The target is a bacterial NIF system FeS cluster assembly NifU C-terminal domain-containing protein.

Target sequence: MCALFGDEPAGARSRRLKGDSVKERVQEVLETIRPALQADGGDIELVDVVDGVVKVRLVGACGGCPMSQLTLANGVERVLKQEIPEVVRVEPV

Starting minibinder sequence: PPPYEEARFARSFYRLVKMQGREFAIDMARDLGRRDLEMLYYMYYYFRDEDPEFAEIVLDVIEELRQ

Backbone model:
Amino acid sequence: MCALFGDEPAGARSRRLKGDSVKERVQEVLETIRPALQADGGDIELVDVVDGVVKVRLVGACGGCPMSQLTLANGVERVLKQEIPEVVRVEPV
Amino acid sequence: PPPYEEARFARSFYRLVKMQGREFAIDMARDLGRRDLEMLYYMYYYFRDEDPEFAEIVLDVIEELRQ
């Protein structure tokens, strides 16, 4: 079991994975989404993460009718589930 | 107020789906169209010249939902 077994990349930092809460990881992914929403005067804020349920607030231009908010929140949910297996669902608040 | 609110939503929707691939765009358009098919029509005409590939995805979903 030498360092060459398993193709260990230089960026394989186990502490990040063990030390990061689901909430911290969710915030990081949301930061990748925010520029797209902010370009048109909207935004998304993380309110909380409880038992895999991610509560977000869509603000500004993203705060249109409730059906529009639900559609955007569902899109965010798909992105989060791809990146963070612990995510169960996303709820707009 | 409705016309500019529709454009703002359409732009936000568009930017979000462009971060992802075609399958994501199709899924998002289906979700939107089940609740607001008229908005899908709006987005088709809004983007048909700007991003024909995206507009074609939207049109395909419109036709699927009209069945």

All structures here are computed rather than measured, so every effect on binding is a prediction.

For the first step, F to M at position 13 of the binder, the predicted outcome is a large loss of affinity. In the starting design, F13 on helix 1 rests against the target's T71, whereas the methionine variant cannot be placed reliably on the target. A flexible chain may be a poor replacement for the broad, rigid ring. The starting design remains the current lead.

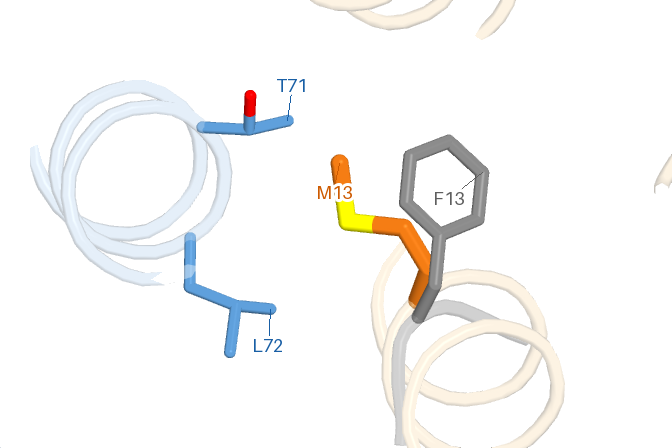
F to M at binder position 13, with the old side chain in gray, the new one in orange, and target residues T71 and L72 in blue. These views use one predicted model apiece and draw its polar contacts as dashes; only those that persist from model to model count as bonds in the text.

With Y to F at position 42 in place, predicted binding stays about level. This helix 3 residue makes no consistent contact with the target in either form, which probably explains why removing its hydroxyl matters so little. The substitution is not kept.

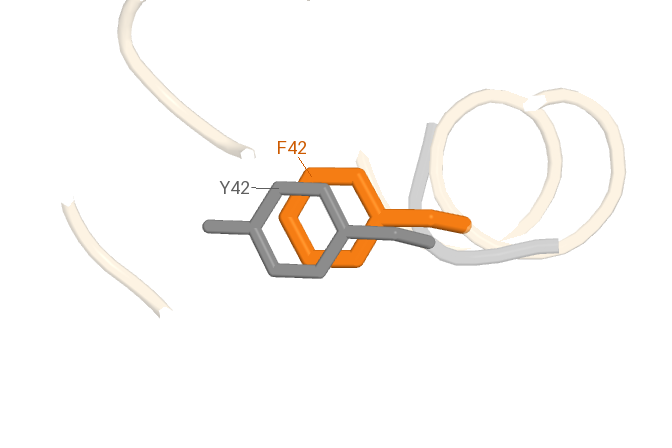
Y to F at binder position 42, with no target residue near enough to draw.

The substitution F to K at position 9 has a strongly unfavorable effect on computed binding. F9, on helix 1, lies against S68, T71 and L72 of the target, and the lysine variant finds no convincing bound arrangement. The likely cost is that of trading an aromatic surface for a charge, in a patch with no acidic partner to compensate.

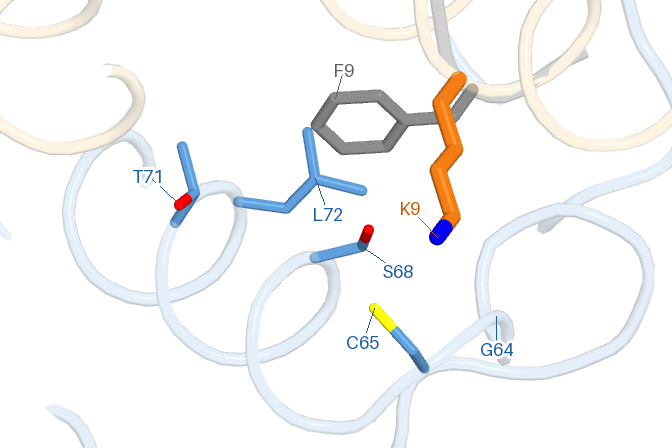
F to K at binder position 9, overlaid on the earlier design's pose, with target residues G64, C65, S68, T71 and L72.

If the binder takes on M to V at position 19, its engagement with the target is expected to be impaired. M19 reaches from helix 1 to the target's I33, but with valine the placement of the binder becomes uncertain. Valine is also hydrophobic, so the difficulty may lie in how its branched shape fits this part of the helix.

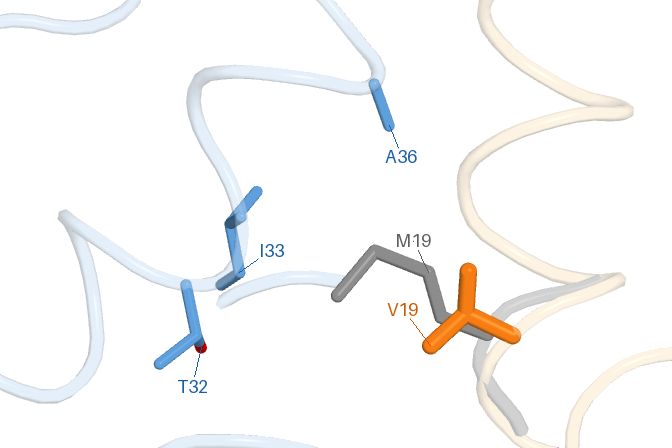
M to V at binder position 19, overlaid on the earlier design's pose, with target residues T32, I33 and A36.

For L to E at position 32, the prediction is a loss of affinity. L32 on helix 2 touches the target's T71, as do the binder's F9 and F13, and the glutamate variant yields no dependable complex. A carboxylate is costly to remove from water and is plausibly ill suited to this nonpolar cluster.

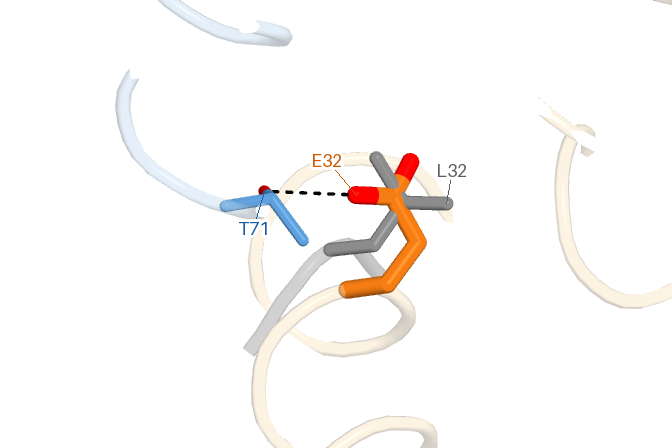
L to E at binder position 32, beside target residue T71.

With R to H at position 11, modeled binding is essentially unchanged. Both side chains lie against the target's D40 from helix 1. Histidine is shorter and mostly neutral, which suggests that this contact does not require a full positive charge. The current lead keeps its arginine.

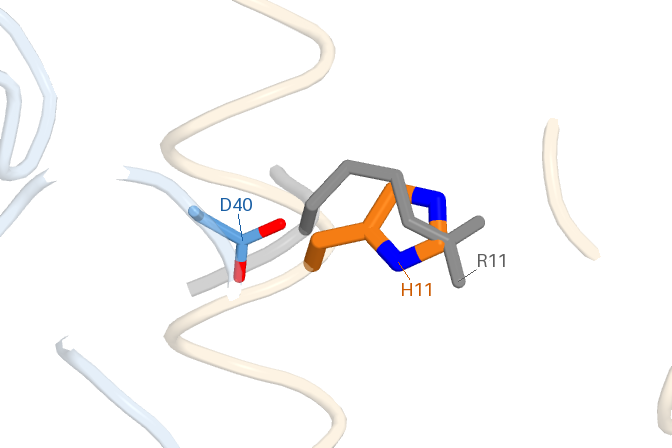
R to H at binder position 11, beside target residue D40.

The next step, E to D at position 53, has no appreciable effect on predicted binding. The substitution shortens a helix 4 side chain by one methylene while retaining its charge. Neither residue has a lasting contact with the target, and E53 stays.

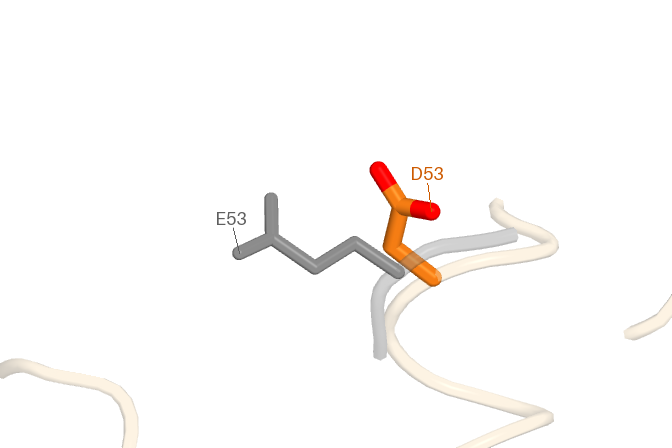
E to D at binder position 53, with no target residue close enough to show.

If the binder adopts R to Y at position 8, its engagement is predicted to weaken. R8 on helix 1 leans on A61, in a loop of the target, and the tyrosine variant has no well-defined binding mode. The stiff ring may fit there less easily than a flexible arginine, although the lost charge could also contribute.

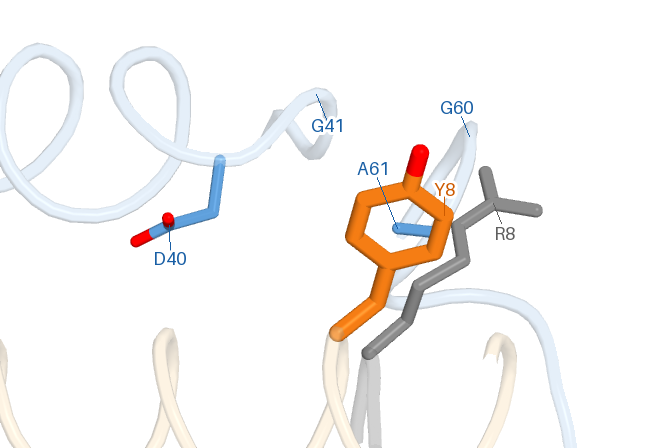
R to Y at binder position 8, with target residues D40, G41, G60 and A61.

For M to P at position 19, the computed outcome is a gain of affinity. Proline gives up the contact with the target's I33 and makes no steady one of its own. New contacts appear on helix 2 instead, where binder F24 meets target Q82 and binder M28 meets target R78. Proline restricts the backbone as valine cannot, so it may reshape the end of helix 1 and adjust the seating of helix 2. This variant becomes the current lead.

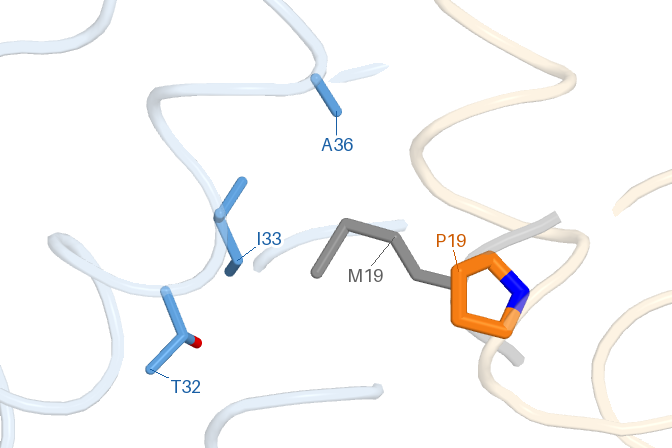
M to P at binder position 19, with target residues T32, I33 and A36.

With F to R at position 9 and L to F at position 16 both in place, predicted binding falls sharply. In the current lead, F9 covers the target's S68, T71 and L72, while L16, further along helix 1, touches its I33 and G75. The double variant has no reliable placement. A positive charge at position 9 recalls the earlier lysine, but this step alone cannot separate the two substitutions.

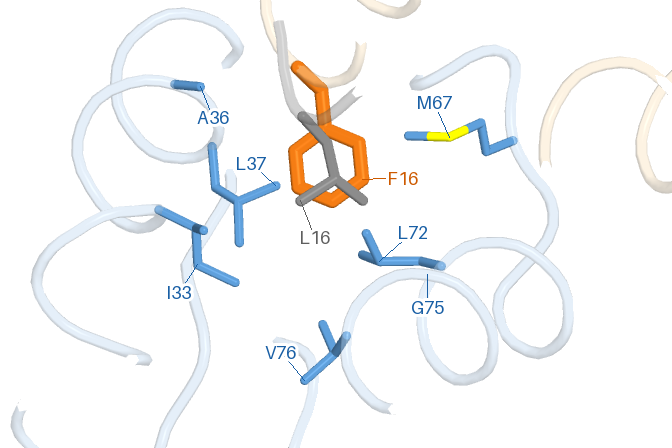
L to F at binder position 16 in the double variant, with target residues including I33, L37, L72, G75 and V76.

Made alone, L to F at position 16 has a roughly neutral effect on computed binding. The ring retains the target's I33 and G75 and adds V76 and V79. Elsewhere, binder residues F9, Q20 and F24 lose their contacts with target T71, V79 and Q82, respectively, perhaps offsetting the gain. This tolerance points to arginine at position 9 as the main liability in the preceding step. The current lead retains L16.

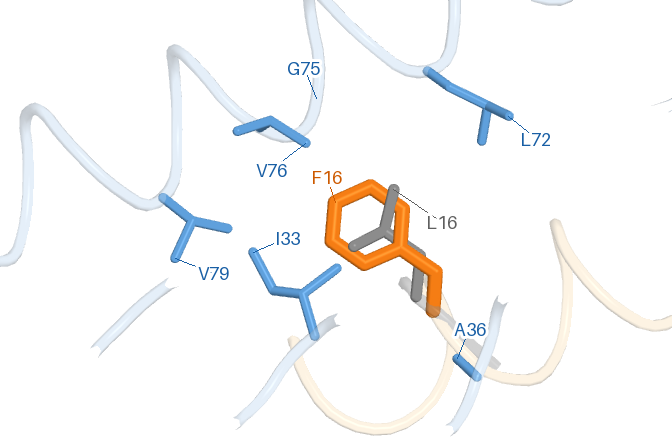
L to F at binder position 16, with target residues I33, A36, L72, G75, V76 and V79.

If the binder takes on R to E at position 15, its engagement is expected to be severely impaired. R15 on helix 1 lies across the target's A36 and A39 and forms a salt bridge with its D40. No credible complex emerges with glutamate, probably because reversing the charge turns attraction to D40 into repulsion.

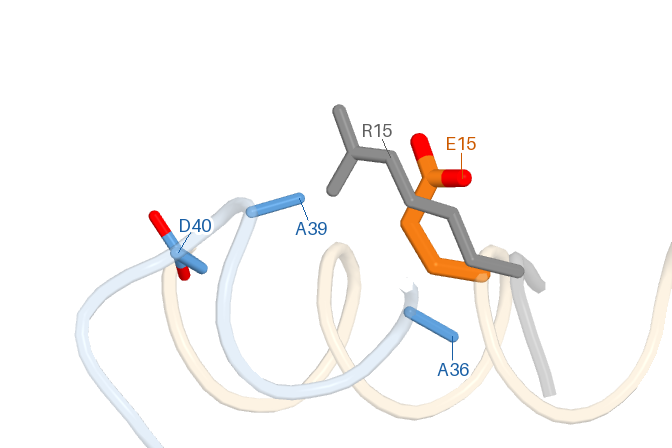
R to E at binder position 15, with target residues A36, A39 and D40.

For S to T at position 12, the predicted outcome is higher affinity. The helix 1 serine only grazes the target's A36, L37 and D40, whereas threonine settles against its L37 and L72. The added methyl group appears to fill a small hydrophobic space beside these leucines. T12 joins P19 in the current lead.

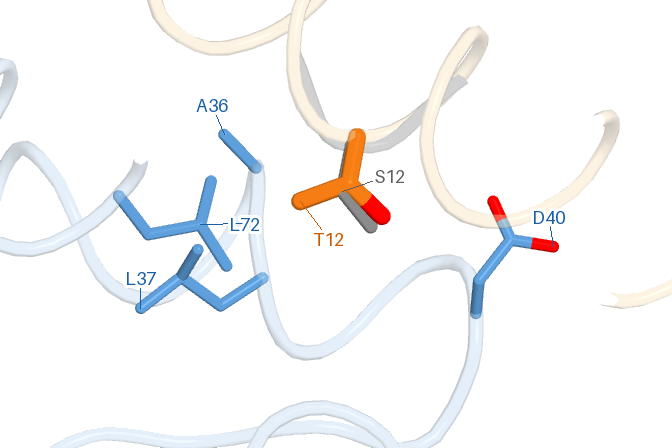
S to T at binder position 12, with target residues A36, L37, D40 and L72.

With D to R at position 27 in place, modeled binding falls. D27 on helix 2 lies against the target's R78, and the substitution puts a second positive charge close to that arginine. Repulsion is the simplest explanation, and the binder's M28 also loses contact with the target's N74. The aspartate is retained.

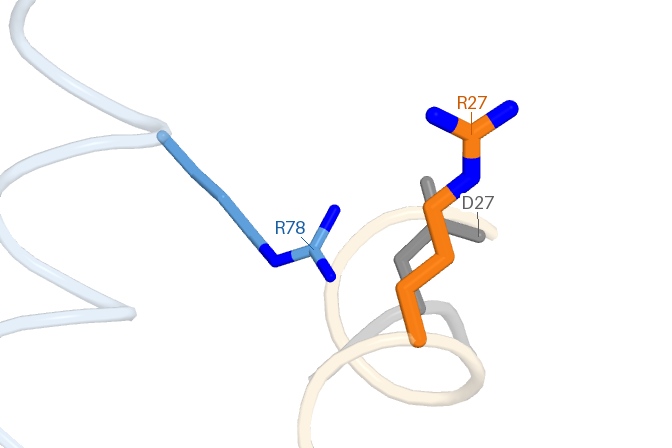
D to R at binder position 27, beside target residue R78.

The substitution T to Y at position 12 has little net effect on predicted binding. Tyrosine keeps the target's L37 and L72, extends to its D40 and C62, and hydrogen bonds to the backbone of its D40 and G42. Further hydrogen bonds link binder R15 to the backbone of target A36, and binder Q20 to target Q82. The site evidently has room for a ring, but the contacts do not explain the absence of a gain. T12 stays.

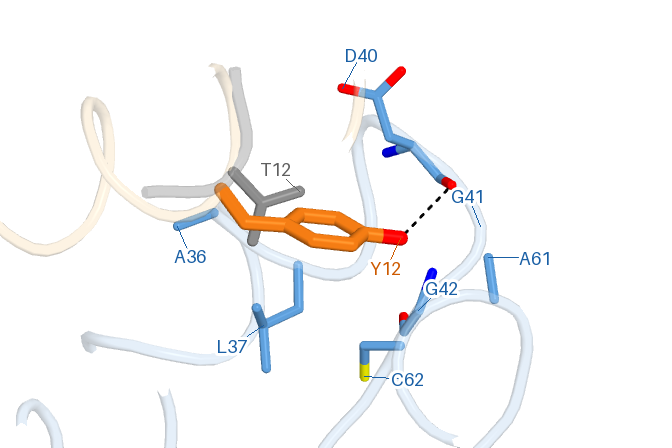
T to Y at binder position 12, with target residues including L37, D40, G42 and C62.

If the binder adopts M to F at position 28, its engagement is predicted to be greatly weakened. M28 on helix 2 lies over N74 and G75 of the target, and the phenylalanine variant cannot be positioned with confidence. Glycine allows a close approach to the target helix, and a bulky, rigid ring at this spot may hold the surfaces apart.

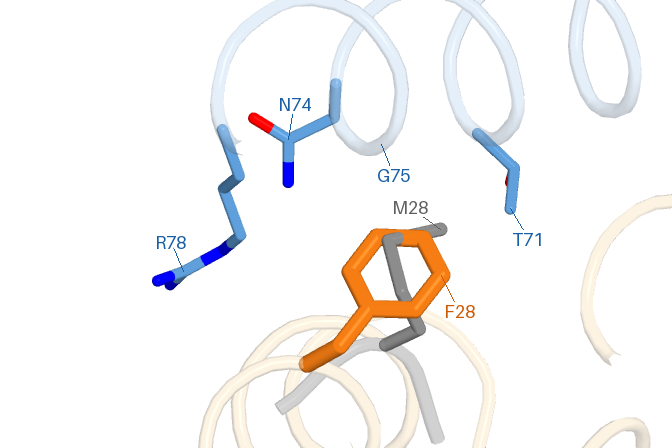
M to F at binder position 28, with target residues T71, N74, G75 and R78.

For R to Q at position 8 together with L to F at position 32, the computed outcome is a large loss of affinity. Q8 preserves the arginine's contacts with target D40 and A61 and adds a hydrogen bond to the D40 backbone. F32, like leucine, touches target T71, while binder R35 loses contact with target M67. These modest changes do not account for so large a loss, and neither substitution can be singled out. Both are discarded.

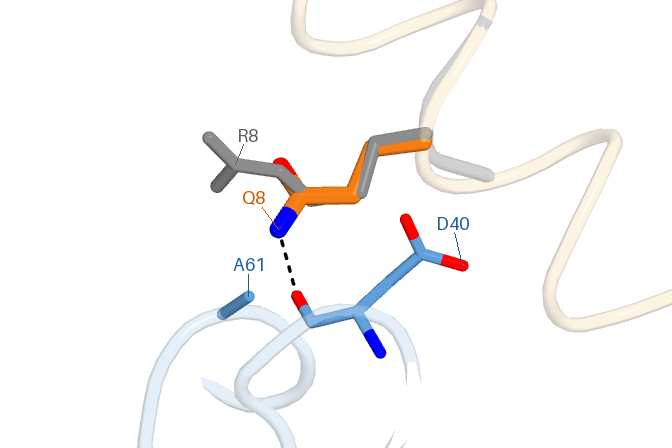
R to Q at binder position 8 in the double variant, with target residues D40 and A61.

With L to F at position 16 and M to L at position 28 in place, predicted binding rises. Where L16 in the current lead touches only the target's G75, F16 spans I33, L72, G75, V76 and V79. L28 keeps the methionine's contacts with target N74 and G75 and adds T71, to which binder D31 now hydrogen bonds. In exchange, binder R8, F9 and T12 lose contact with target D40, T71 and L72, respectively. Because F16 alone is neutral in an earlier background and L28 is never tested alone, the gain may come from leucine or from the combination. Both are carried forward.

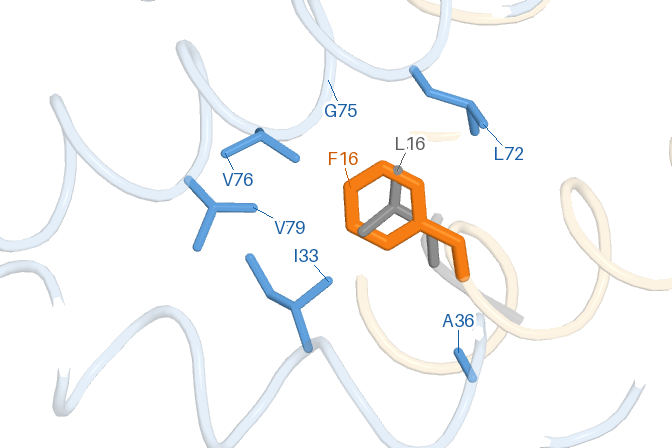
L to F at binder position 16 in the double variant, with target residues I33, A36, L72, G75, V76 and V79.

The pairing of F to L at position 24 with L to E at position 28 has a strongly unfavorable effect on computed binding. On helix 2, F24 covers the target's G75, R78 and V79, and L28 covers its T71, N74 and G75. The variant has no dependable bound arrangement. Reduced hydrophobic coverage, a charge pressed against the target helix, or both could be responsible, and neither substitution is kept.

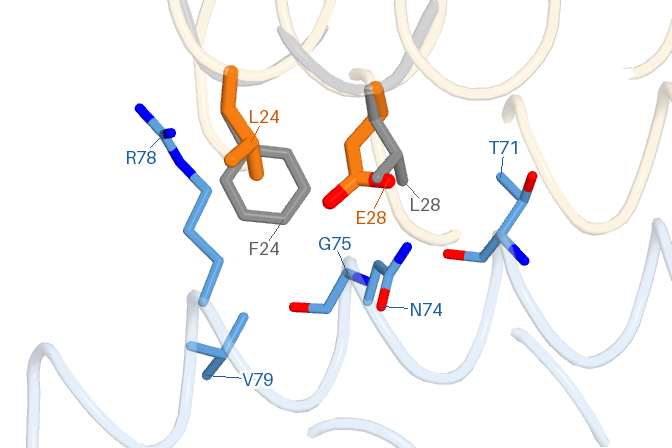
F to L at binder position 24 and L to E at position 28, overlaid on the earlier design's pose, with target residues T71, N74, G75, R78 and V79.

The best design overall thus carries T12, F16, P19 and L28, and is predicted to bind far better than the starting design, in a confidently modeled complex.

Final sequence: PPPYEEARFARTFYRFVKPQGREFAIDLARDLGRRDLEMLYYMYYYFRDEDPEFAEIVLDVIEELRQ

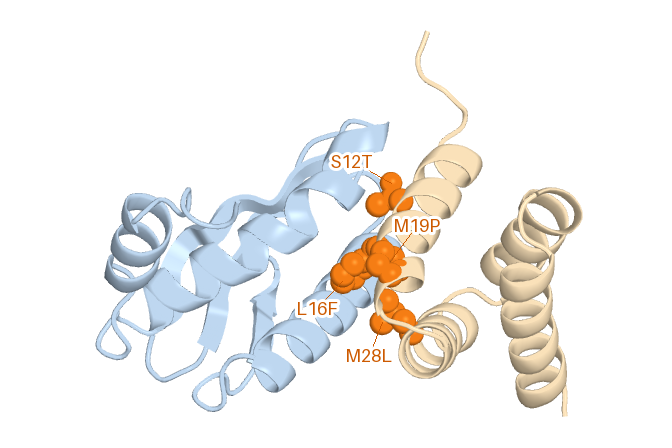
The whole final complex, with the target in pale blue, the binder in pale orange, and side chains that differ from the start as orange spheres.

The predictions favor a binder whose first two helices present a largely nonpolar face to the target's helical surface around I33, L37 and S68 to V79. Phenylalanine is preferred at binder positions 9 and 13, and the rings of F16 and F24 cover the region around target G75 and V79, although F16 brings no gain on its own. Position 12 does better with threonine than serine and tolerates tyrosine. Position 28 suits a nonaromatic hydrophobic residue, with leucine alongside F16 the best combination tried, and proline at position 19 seems to help indirectly.

Around this center, the predictions favor complementary charges, with binder R15 facing target D40 and binder D27 facing target R78. They also support retaining R8 and L32. The changes to avoid are reversing the charge at position 15 or 27, introducing charge into the nonpolar face, as at positions 9 and 32, and placing phenylalanine at position 28 or valine at position 19.